Side-chain replacements in an antibody Fv against a nuclear transport factor 2 family protein

The binder, an antibody Fv, covers a surface of helices and strands on a nuclear transport factor 2 family protein from Chryseobacterium. This surface is largely hydrophobic, with charged residues alongside. All structures and outcomes here are computed predictions, untested by experiment.

Target sequence: MKNADTIMIKSVFADNAILQTITKSDVVKTEKLQNFLSSFSKLSKNDADEKIKFEAINIDGNLASVFTPYEFYYKGKFSHCGANSFQLVKQNNVWKIQYLIDTRRTNCNK

Starting design: VH: EVQLVESGGGLVQPGGSLRLSCAASGFRLLVASIHWVRQAPGKGLEWVAYIFLLFSLQSYADSVKGRFTISADTSKNTAYLQMNSLRAEDTAVYYCARARFSLFLLTYLDYWGQGTLVTVSS VL: DIQMTQSPSSLSASVGDRVTITCRASQSIYSKLAWYQQKPGKAPKLLIYSASSLQSGVPSRFSGSGSGTDFTLTISSLQPEDFATYYCQQYYSLPYTFGQGTKVEIK

Predicted structure:
Amino acid sequence: MKNADTIMIKSVFADNAILQTITKSDVVKTEKLQNFLSSFSKLSKNDADEKIKFEAINIDGNLASVFTPYEFYYKGKFSHCGANSFQLVKQNNVWKIQYLIDTRRTNCNK
Amino acid sequence: EVQLVESGGGLVQPGGSLRLSCAASGFRLLVASIHWVRQAPGKGLEWVAYIFLLFSLQSYADSVKGRFTISADTSKNTAYLQMNSLRAEDTAVYYCARARFSLFLLTYLDYWGQGTLVTVSS
Amino acid sequence: DIQMTQSPSSLSASVGDRVTITCRASQSIYSKLAWYQQKPGKAPKLLIYSASSLQSGVPSRFSGSGSGTDFTLTISSLQPEDFATYYCQQYYSLPYTFGQGTKVEIK
């Protein structure tokens, strides 16, 4: 556990950041940042690993859009895959995550 | 393919300055972190500094704080290590290495450059 | 800072031998441990991340195990190209720290 790690990860999100997931039933669920950070701290301690690639990176001034297909592993075992869609904003010369939405699925053979 | 190429090493007197460059190809520097790791002759590996440009995160080893500055230029896809007030104990091969973007922020170093030698001697 | 202690500092082995190198962290780093191989005059090369995950392109004779404070790198059947120095490294917190290295030499 490390309060410094939680403080560091919180610092990359805008104060009013929106976090969402598109579920199997095509329902969009919104998650509060505090809940995400709590879950993230636990995952960090439990051998969570995320393998991502950068399929698209677009920058226009203080706006960036980053699209990353990913695979997620828990305790060395494949868990799920999907893609992250990040909208980043530059505020006071620092990039922050303003919006993050992802998909999750277990059928990852393409 | 991912490549990192360091340059800018050389011989410098104590108290002098050098700027090292780490030119990246095969990935966007913006979405990775770049670490500098050095190795004194015949010695092990010592972490020096990192930059995670996307989030303006930077940190330095205590041995170089206040003397070294890490920066990056996204238009050139290049990271830099400005080394001031150099000392004999800074003599080393300096490697730049990539850590992939992760929301865990701190990850392993999956690709390394060939290194550039810095010699600080009178 | 988290100290990483490798054992042994060096070892001599023959082609085909099973080689085991250990690494101990001064506090729990969970599984945030990497192993690197370095040959003379070359940069380090990543072998293992997350304590036990094999990097793409690394031969399956390399394996890693452990969590918490105690970690092991194993080479199941040593090959001529495996004579090198091996480093463990924690990436749990800054500063990143490395073990002092283990030199694997031809017997």

Numbering is sequential along each chain and follows no antibody scheme. Binder residues are marked heavy or light, and all others belong to the target. Each variant is made from, and compared with, the best design so far, called the incumbent.

Initially, heavy CDR-H1 lies against Phe54, Ile57, Ile59 and Val66, while CDR-H2 covers Met8, Val12, Leu88 and their neighbors. CDR-H3 reaches Ile9, Phe40, Ile52 and Phe86, among others, and the light chain meets Lys45, Asp47 and Lys51.

The first variant, heavy L30K, ranks about level with the starting design and is not kept. Lysine rests against Ile59 as leucine does, probably using the hydrocarbon part of its side chain. Heavy Leu54 loses contact with Trp95, and the hydrogen bond to Asp47 passes from light Ser31 to light Ser50.

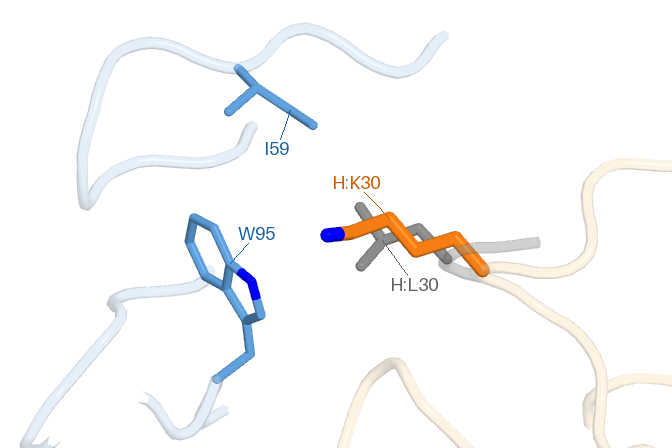
Heavy L30K near Ile59 and Trp95, with the old side chain gray, the new one orange and target residues blue. The close-ups each come from a single predicted structure, whose polar contacts are dashed; the discussion ignores those that don't recur across predictions.

Combining heavy L109F with light Y30G leaves predicted binding essentially unchanged, so the starting design stays. Neither residue at heavy 109 makes a lasting target contact. Light Tyr30 lies against Lys45, whereas glycine only grazes Asp47, suggesting that the ring contributes little in this pose.

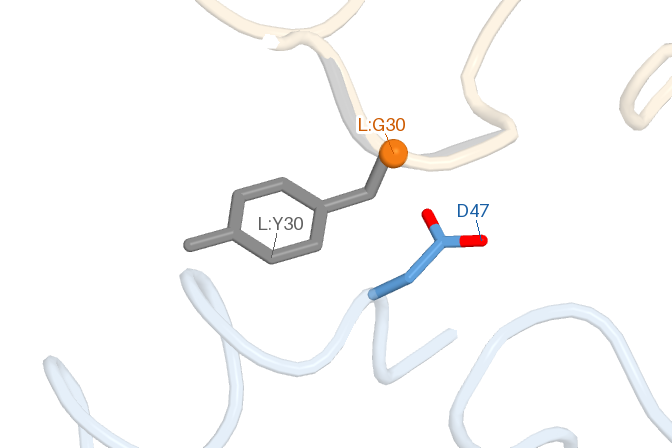
Light Y30G near Asp47, with the old binder superimposed on the new pose.

Heavy V31W/L54Y is computed to be unfavorable and is dropped. In the incumbent, heavy Val31 sits against Phe54, Ile57 and Val66, and heavy Leu54 against Leu88 and Trp95. With both enlarged to aromatics, the binder cannot be placed reliably. Crowding is plausible, but this variant does not separate the replacements.

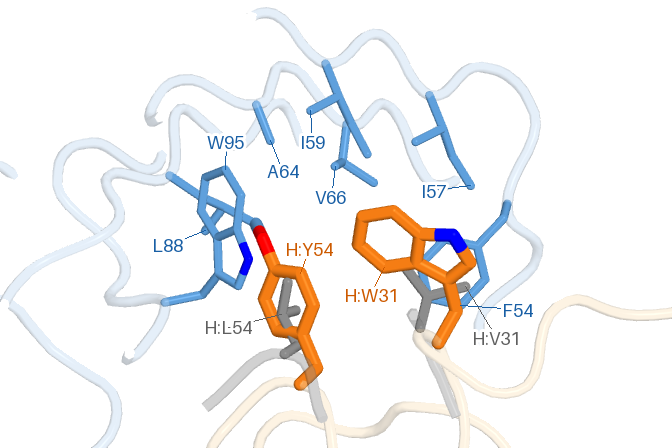
Heavy V31W/L54Y amid Phe54, Ile57, Val66, Leu88 and Trp95.

With heavy F101Y, predicted binding is much stronger, and the variant becomes the incumbent. Tyrosine keeps the CDR-H3 ring against Ile52 and Phe54 but leaves Phe86, and the pose shifts. Heavy Arg100 gains a salt bridge with Asp49 and a hydrogen bond to the Glu50 backbone, and heavy Leu57 reaches Val12. Heavy Leu103 now lies against Ile52, Phe54 and Phe86. The added hydroxyl has no evident partner, so the benefit may come from reseating the loop.

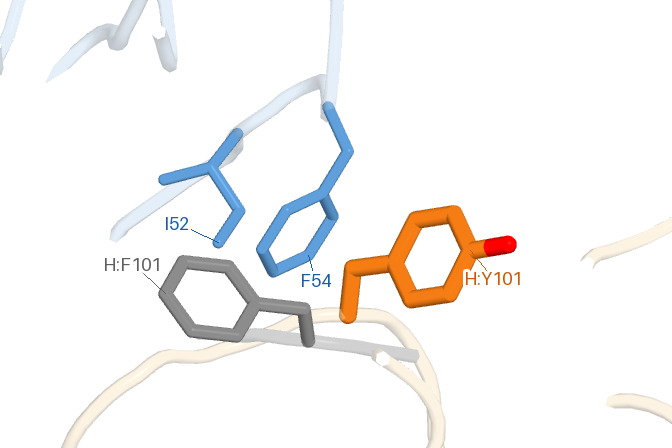
Heavy F101Y beside Ile52 and Phe54, with the old binder superimposed on the new pose.

Heavy F55I/F104I ranks far lower and is discarded. In the incumbent, heavy Phe55 covers Val12, Leu88 and Ile97, while heavy Phe104 nestles among Ile9, Phe13, Phe40 and Ile97. The variant has no dependable pose. Isoleucine is hydrophobic too, but smaller and not flat, so it may fill one or both sites poorly.

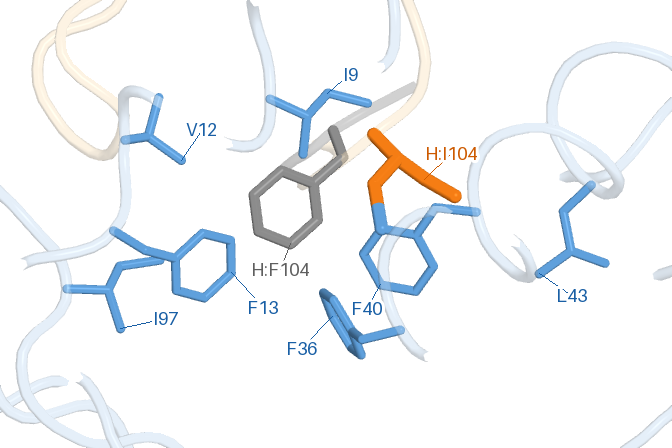
Heavy F104I among Ile9, Phe13, Phe36, Phe40 and Ile97.

For heavy L103I, predicted binding is much weaker, and leucine stays. Leucine contacts Ile52, Phe54 and Phe86 while its backbone hydrogen-bonds to Glu50. Isoleucine merely brushes Glu50, and heavy Arg100 loses its links to Asp49 and Glu50. Since these side chains are isomers, shape is the likely cause: branching next to the backbone may keep isoleucine from reaching the hydrophobic patch.

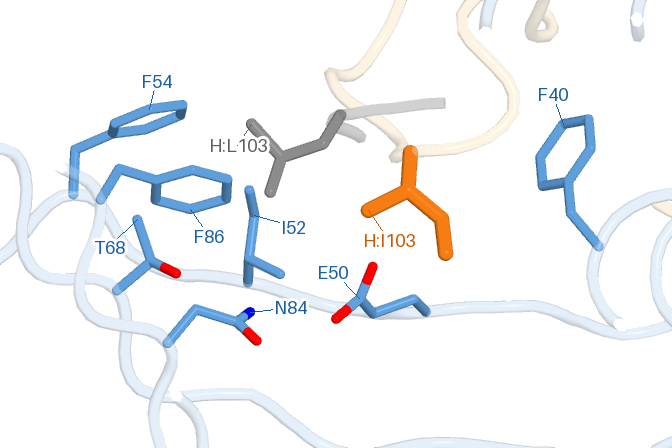
Heavy L103I near Glu50, Ile52, Phe54 and Phe86.

On its own, heavy V31W ranks lower than the incumbent and is not retained. Tryptophan adds Val66 and Leu88 to valine's contacts with Phe54 and Ile57. However, the pose shifts, and although new hydrogen bonds form elsewhere, heavy Arg28 leaves Ile57 and heavy Leu57 leaves Val12. The large ring appears to gain its contacts at the expense of the surrounding fit.

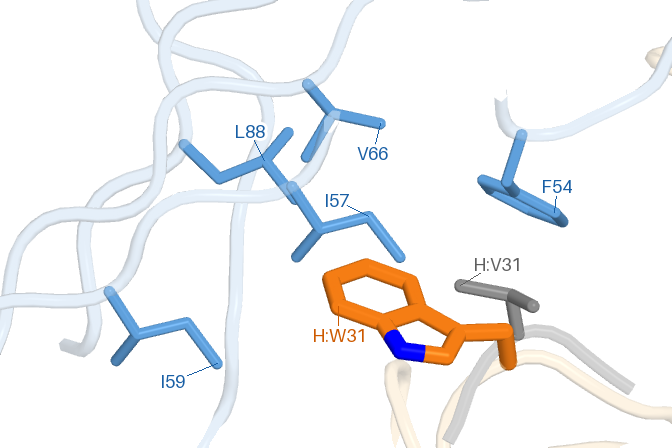
Heavy V31W with Phe54, Ile57, Ile59, Val66 and Leu88.

The replacement heavy L53E is computed to be favorable and is carried forward. Leucine at this CDR-H2 position has no stable target contact, and glutamate only skims Trp95. Nearby, heavy Ser56 gains a hydrogen bond to the Trp95 backbone, and heavy Leu30 settles against Ile59. The effect therefore seems indirect, perhaps through the seating of the loop.

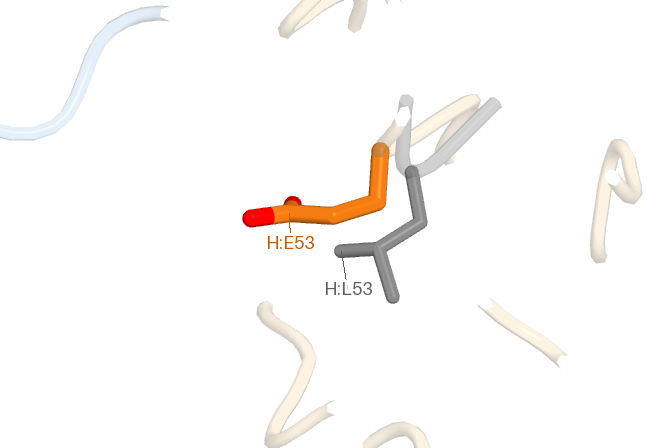
Heavy L53E, with no target residue close enough to be drawn.

Heavy L109F alone makes no appreciable difference to the ranking, and the incumbent stands. Both side chains stay clear of the target, consistent with this CDR-H3 position lying outside the interface. Heavy Phe104 loses its backbone hydrogen bond to Glu50 without apparent cost.

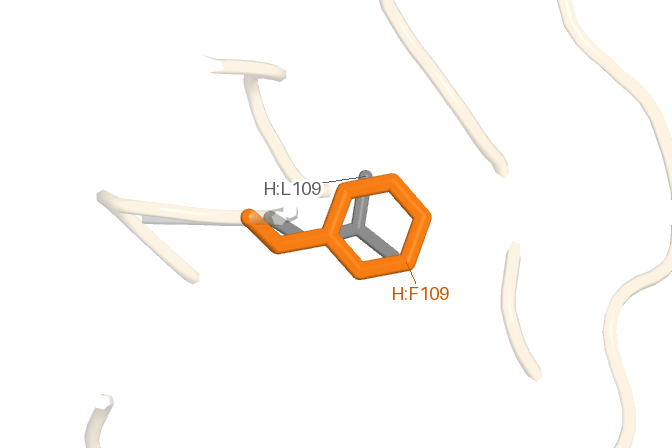
Heavy L109F, with no target residue within drawing range.

Heavy Y101L is computed to be strongly unfavorable, so tyrosine remains. Where the ring lies against Ile52 and Phe54, leucine hardly reaches Ile52. The pose shifts, removing the salt bridge from heavy Arg100 to Asp49 and the hydrogen bond from heavy Ser56 to Trp95. Tyrosine thus outranks both leucine and phenylalanine, suggesting that its full shape and polar tip matter beyond simple hydrophobicity.

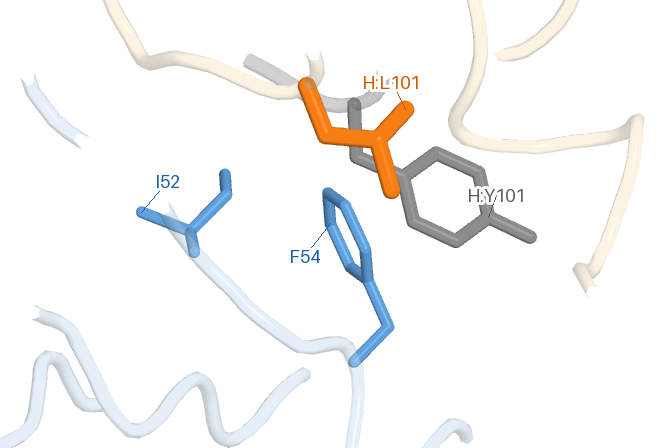
Heavy Y101L beside Ile52 and Phe54.

With light K32H, predicted binding is about the same, and the replacement is not adopted. Lysine in CDR-L1 hydrogen-bonds to the Ala48 backbone, whereas histidine bonds to Asn3 and touches Ser44. CDR-H3 gains contacts near the target's N-terminus but loses backbone hydrogen bonds to Glu50, and these changes may offset one another.

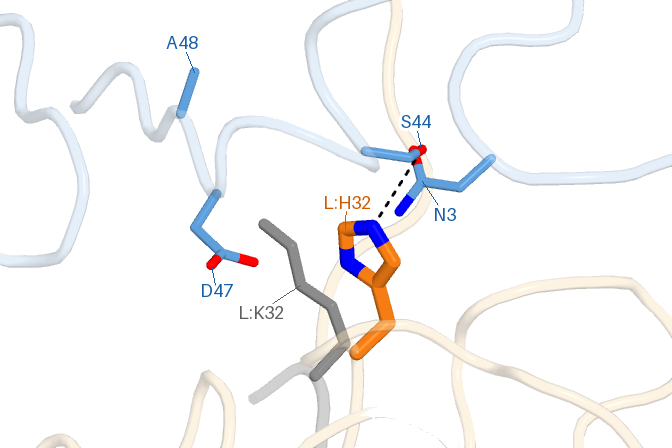
Light K32H with Asn3, Ser44, Asp47 and Ala48.

Pairing heavy Y101L with light S31Y gives a far lower rank, and neither is kept. Heavy Leu101 retains Phe54 but not Ile52, and light Tyr31 trades serine's hydrogen bond to Asp47 for contact with Lys75. The pose shifts, and CDR-H2 loses contacts with Val12, Leu88 and Trp95. Heavy Y101L is already damaging alone, so the light replacement's own effect is unclear.

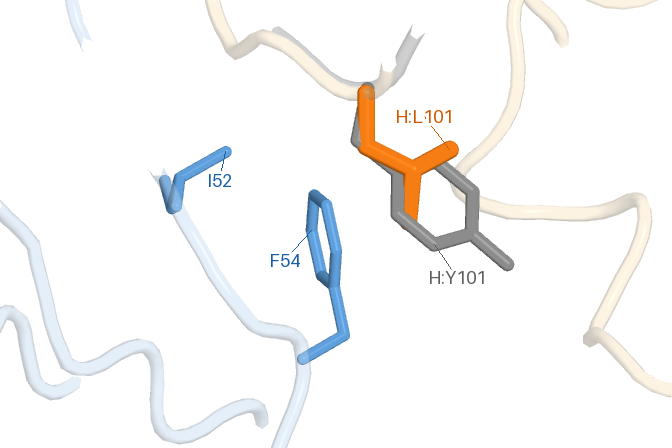
Heavy Y101L, from the paired variant, near Ile52 and Phe54.

Light K32D makes predicted binding much weaker and is rejected. Lysine donates a hydrogen bond to the Ala48 backbone, but with aspartate no reliable complex emerges. A carboxylate cannot serve as that donor and may be repelled by Asp47 and Asp49. Because histidine is tolerated, avoiding negative charge seems more important here than keeping lysine.

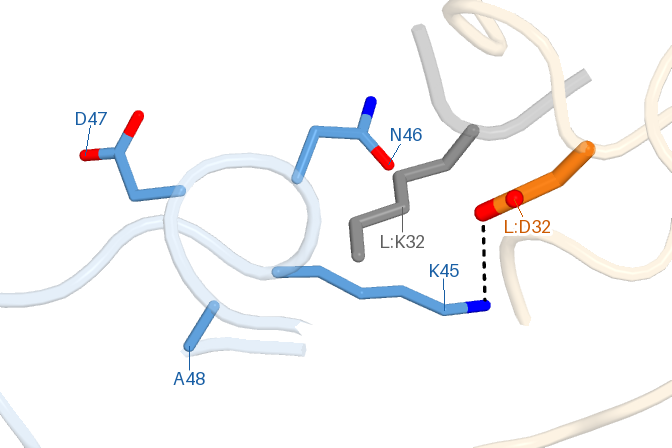
Light K32D near Lys45, Asn46, Asp47 and Ala48.

The variant heavy F104M ranks far below the incumbent and is set aside. Phenylalanine occupies a pocket of Ile9, Phe13, Phe36, Phe40 and Ile97. Methionine keeps only Phe40 from this group and lies instead toward Ser44, Ala48 and Glu50. Together with the earlier variant containing isoleucine here, this suggests that the pocket prefers a broad, rigid aromatic ring.

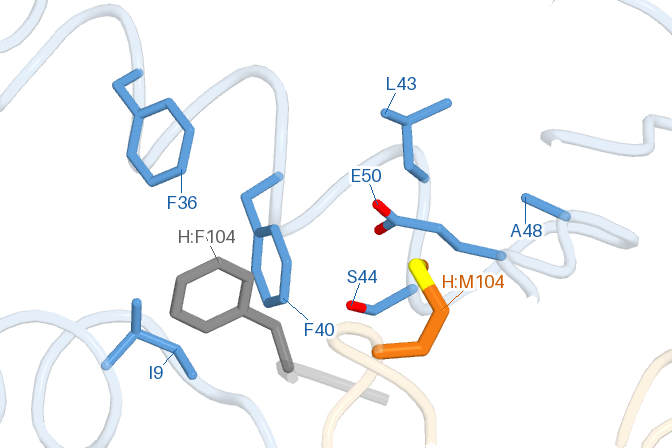
Heavy F104M with Ile9, Phe36, Phe40, Ser44, Ala48 and Glu50.

Together, heavy T107Q and light S50K strengthen predicted binding, and both enter the incumbent. Neither original residue holds a persistent target contact. Heavy Gln107 now hydrogen-bonds to Asp49, and light Lys50, in CDR-L2, forms a salt bridge with it. Longer side chains bearing donors suit this carboxylate, although the gain cannot be assigned to either replacement individually.

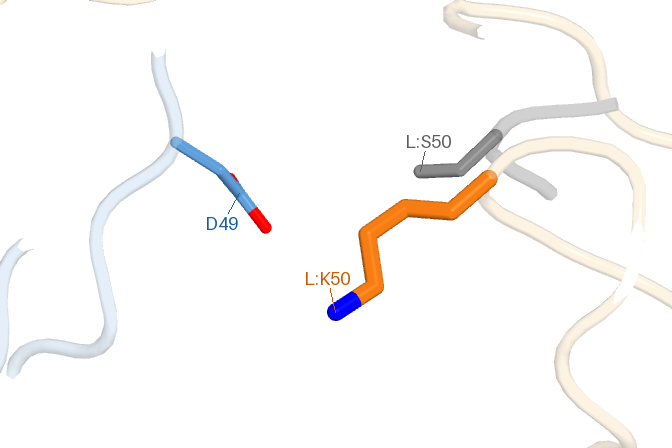
Light S50K beside Asp49.

Light Y96F is computed to be neutral and is not taken up. Neither ring at this CDR-L3 position engages the target consistently, so removing the hydroxyl costs no interface contact.

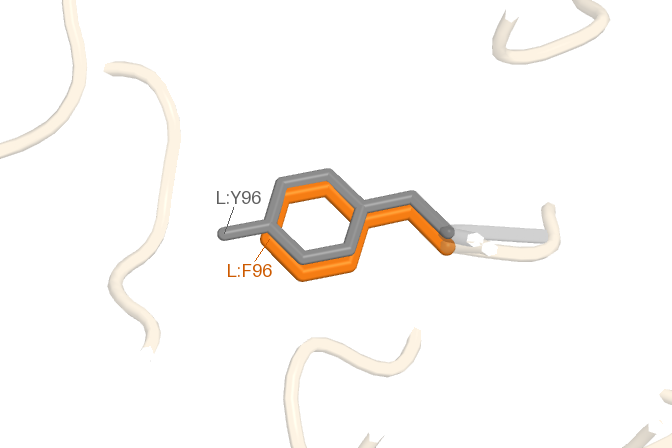
Light Y96F, with no target residue near enough to be shown.

Heavy R100E ranks about the same as the incumbent, which is retained. Arginine forms a salt bridge with Asp49 and a hydrogen bond to the Glu50 backbone, while glutamate has no regular partner. The hydrogen bonds from heavy Gln107 to Asp49 and from light Ser31 to Asp47 also disappear. The contacts do not explain this tolerance of charge reversal, though light Lys50 may compensate at Asp49.

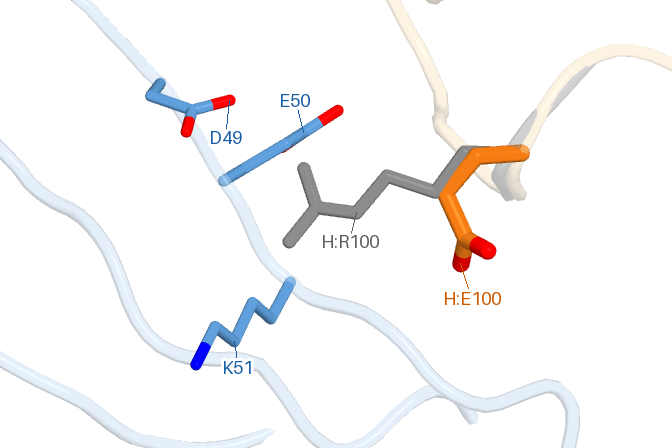
Heavy R100E near Asp49, Glu50 and Lys51.

For heavy F55Y/L103I, predicted binding is far weaker, and the pair is not kept. Heavy Tyr55 preserves contacts with Val12, Leu88 and Ile97 but loses Phe86. Heavy Ile103 keeps the backbone hydrogen bond to Glu50 yet again misses Ile52, Phe54 and Phe86. That replacement could account for the decline, leaving the effect of tyrosine unresolved.

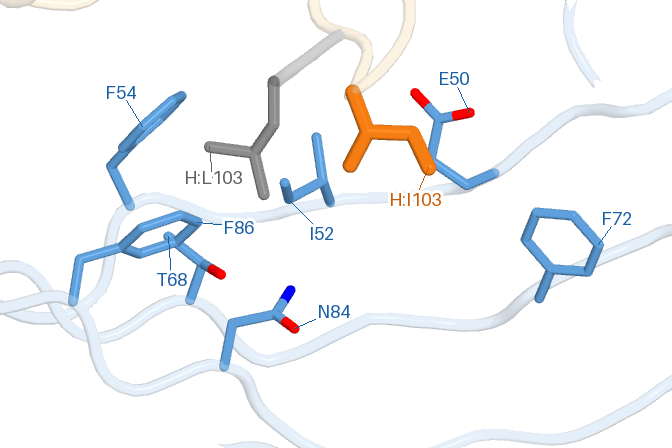
Heavy L103I, from the paired variant, near Glu50, Ile52, Phe54 and Phe86.

The best design overall carries heavy L53E/F101Y/T107Q and light S50K. It ranks far higher than the starting design, and its interface is predicted with confidence.

Final design: VH: EVQLVESGGGLVQPGGSLRLSCAASGFRLLVASIHWVRQAPGKGLEWVAYIFELFSLQSYADSVKGRFTISADTSKNTAYLQMNSLRAEDTAVYYCARARYSLFLLQYLDYWGQGTLVTVSS VL: DIQMTQSPSSLSASVGDRVTITCRASQSIYSKLAWYQQKPGKAPKLLIYKASSLQSGVPSRFSGSGSGTDFTLTISSLQPEDFATYYCQQYYSLPYTFGQGTKVEIK

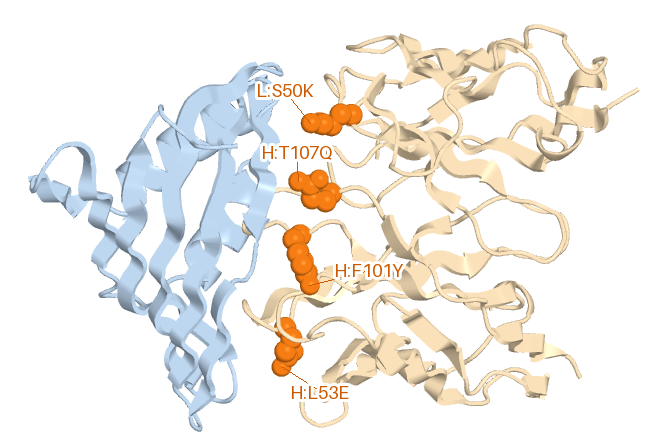
The whole final complex, with the target pale blue, the binder pale orange and side chains that differ from the start as orange spheres.

For this target, the predictions favor an interface carried by closely fitted hydrophobic side chains in CDR-H3. These are tyrosine at heavy 101 against Ile52 and Phe54, leucine at heavy 103 reaching those residues and Phe86, and phenylalanine at heavy 104 in the pocket around Phe13, Phe36 and Phe40. Beside them, compact valine is preferred to tryptophan at heavy 31, and glutamate to leucine at heavy 53. Phenylalanine at heavy 55 covers Val12, Leu88 and Ile97, though its importance is never tested alone.

Along the acidic stretch from Asp47 to Glu50, the predictions favor hydrogen-bond donors: lysine or histidine at light 32, and glutamine at heavy 107 together with lysine at light 50. Heavy 30, 100 and 109 and light 30 and 96 tolerate the replacements tried. The computed results argue against negative charge at light 32, extra bulk at heavy 31, and exchanging the fitted residues at heavy 101, 103 and 104 for others that are merely hydrophobic.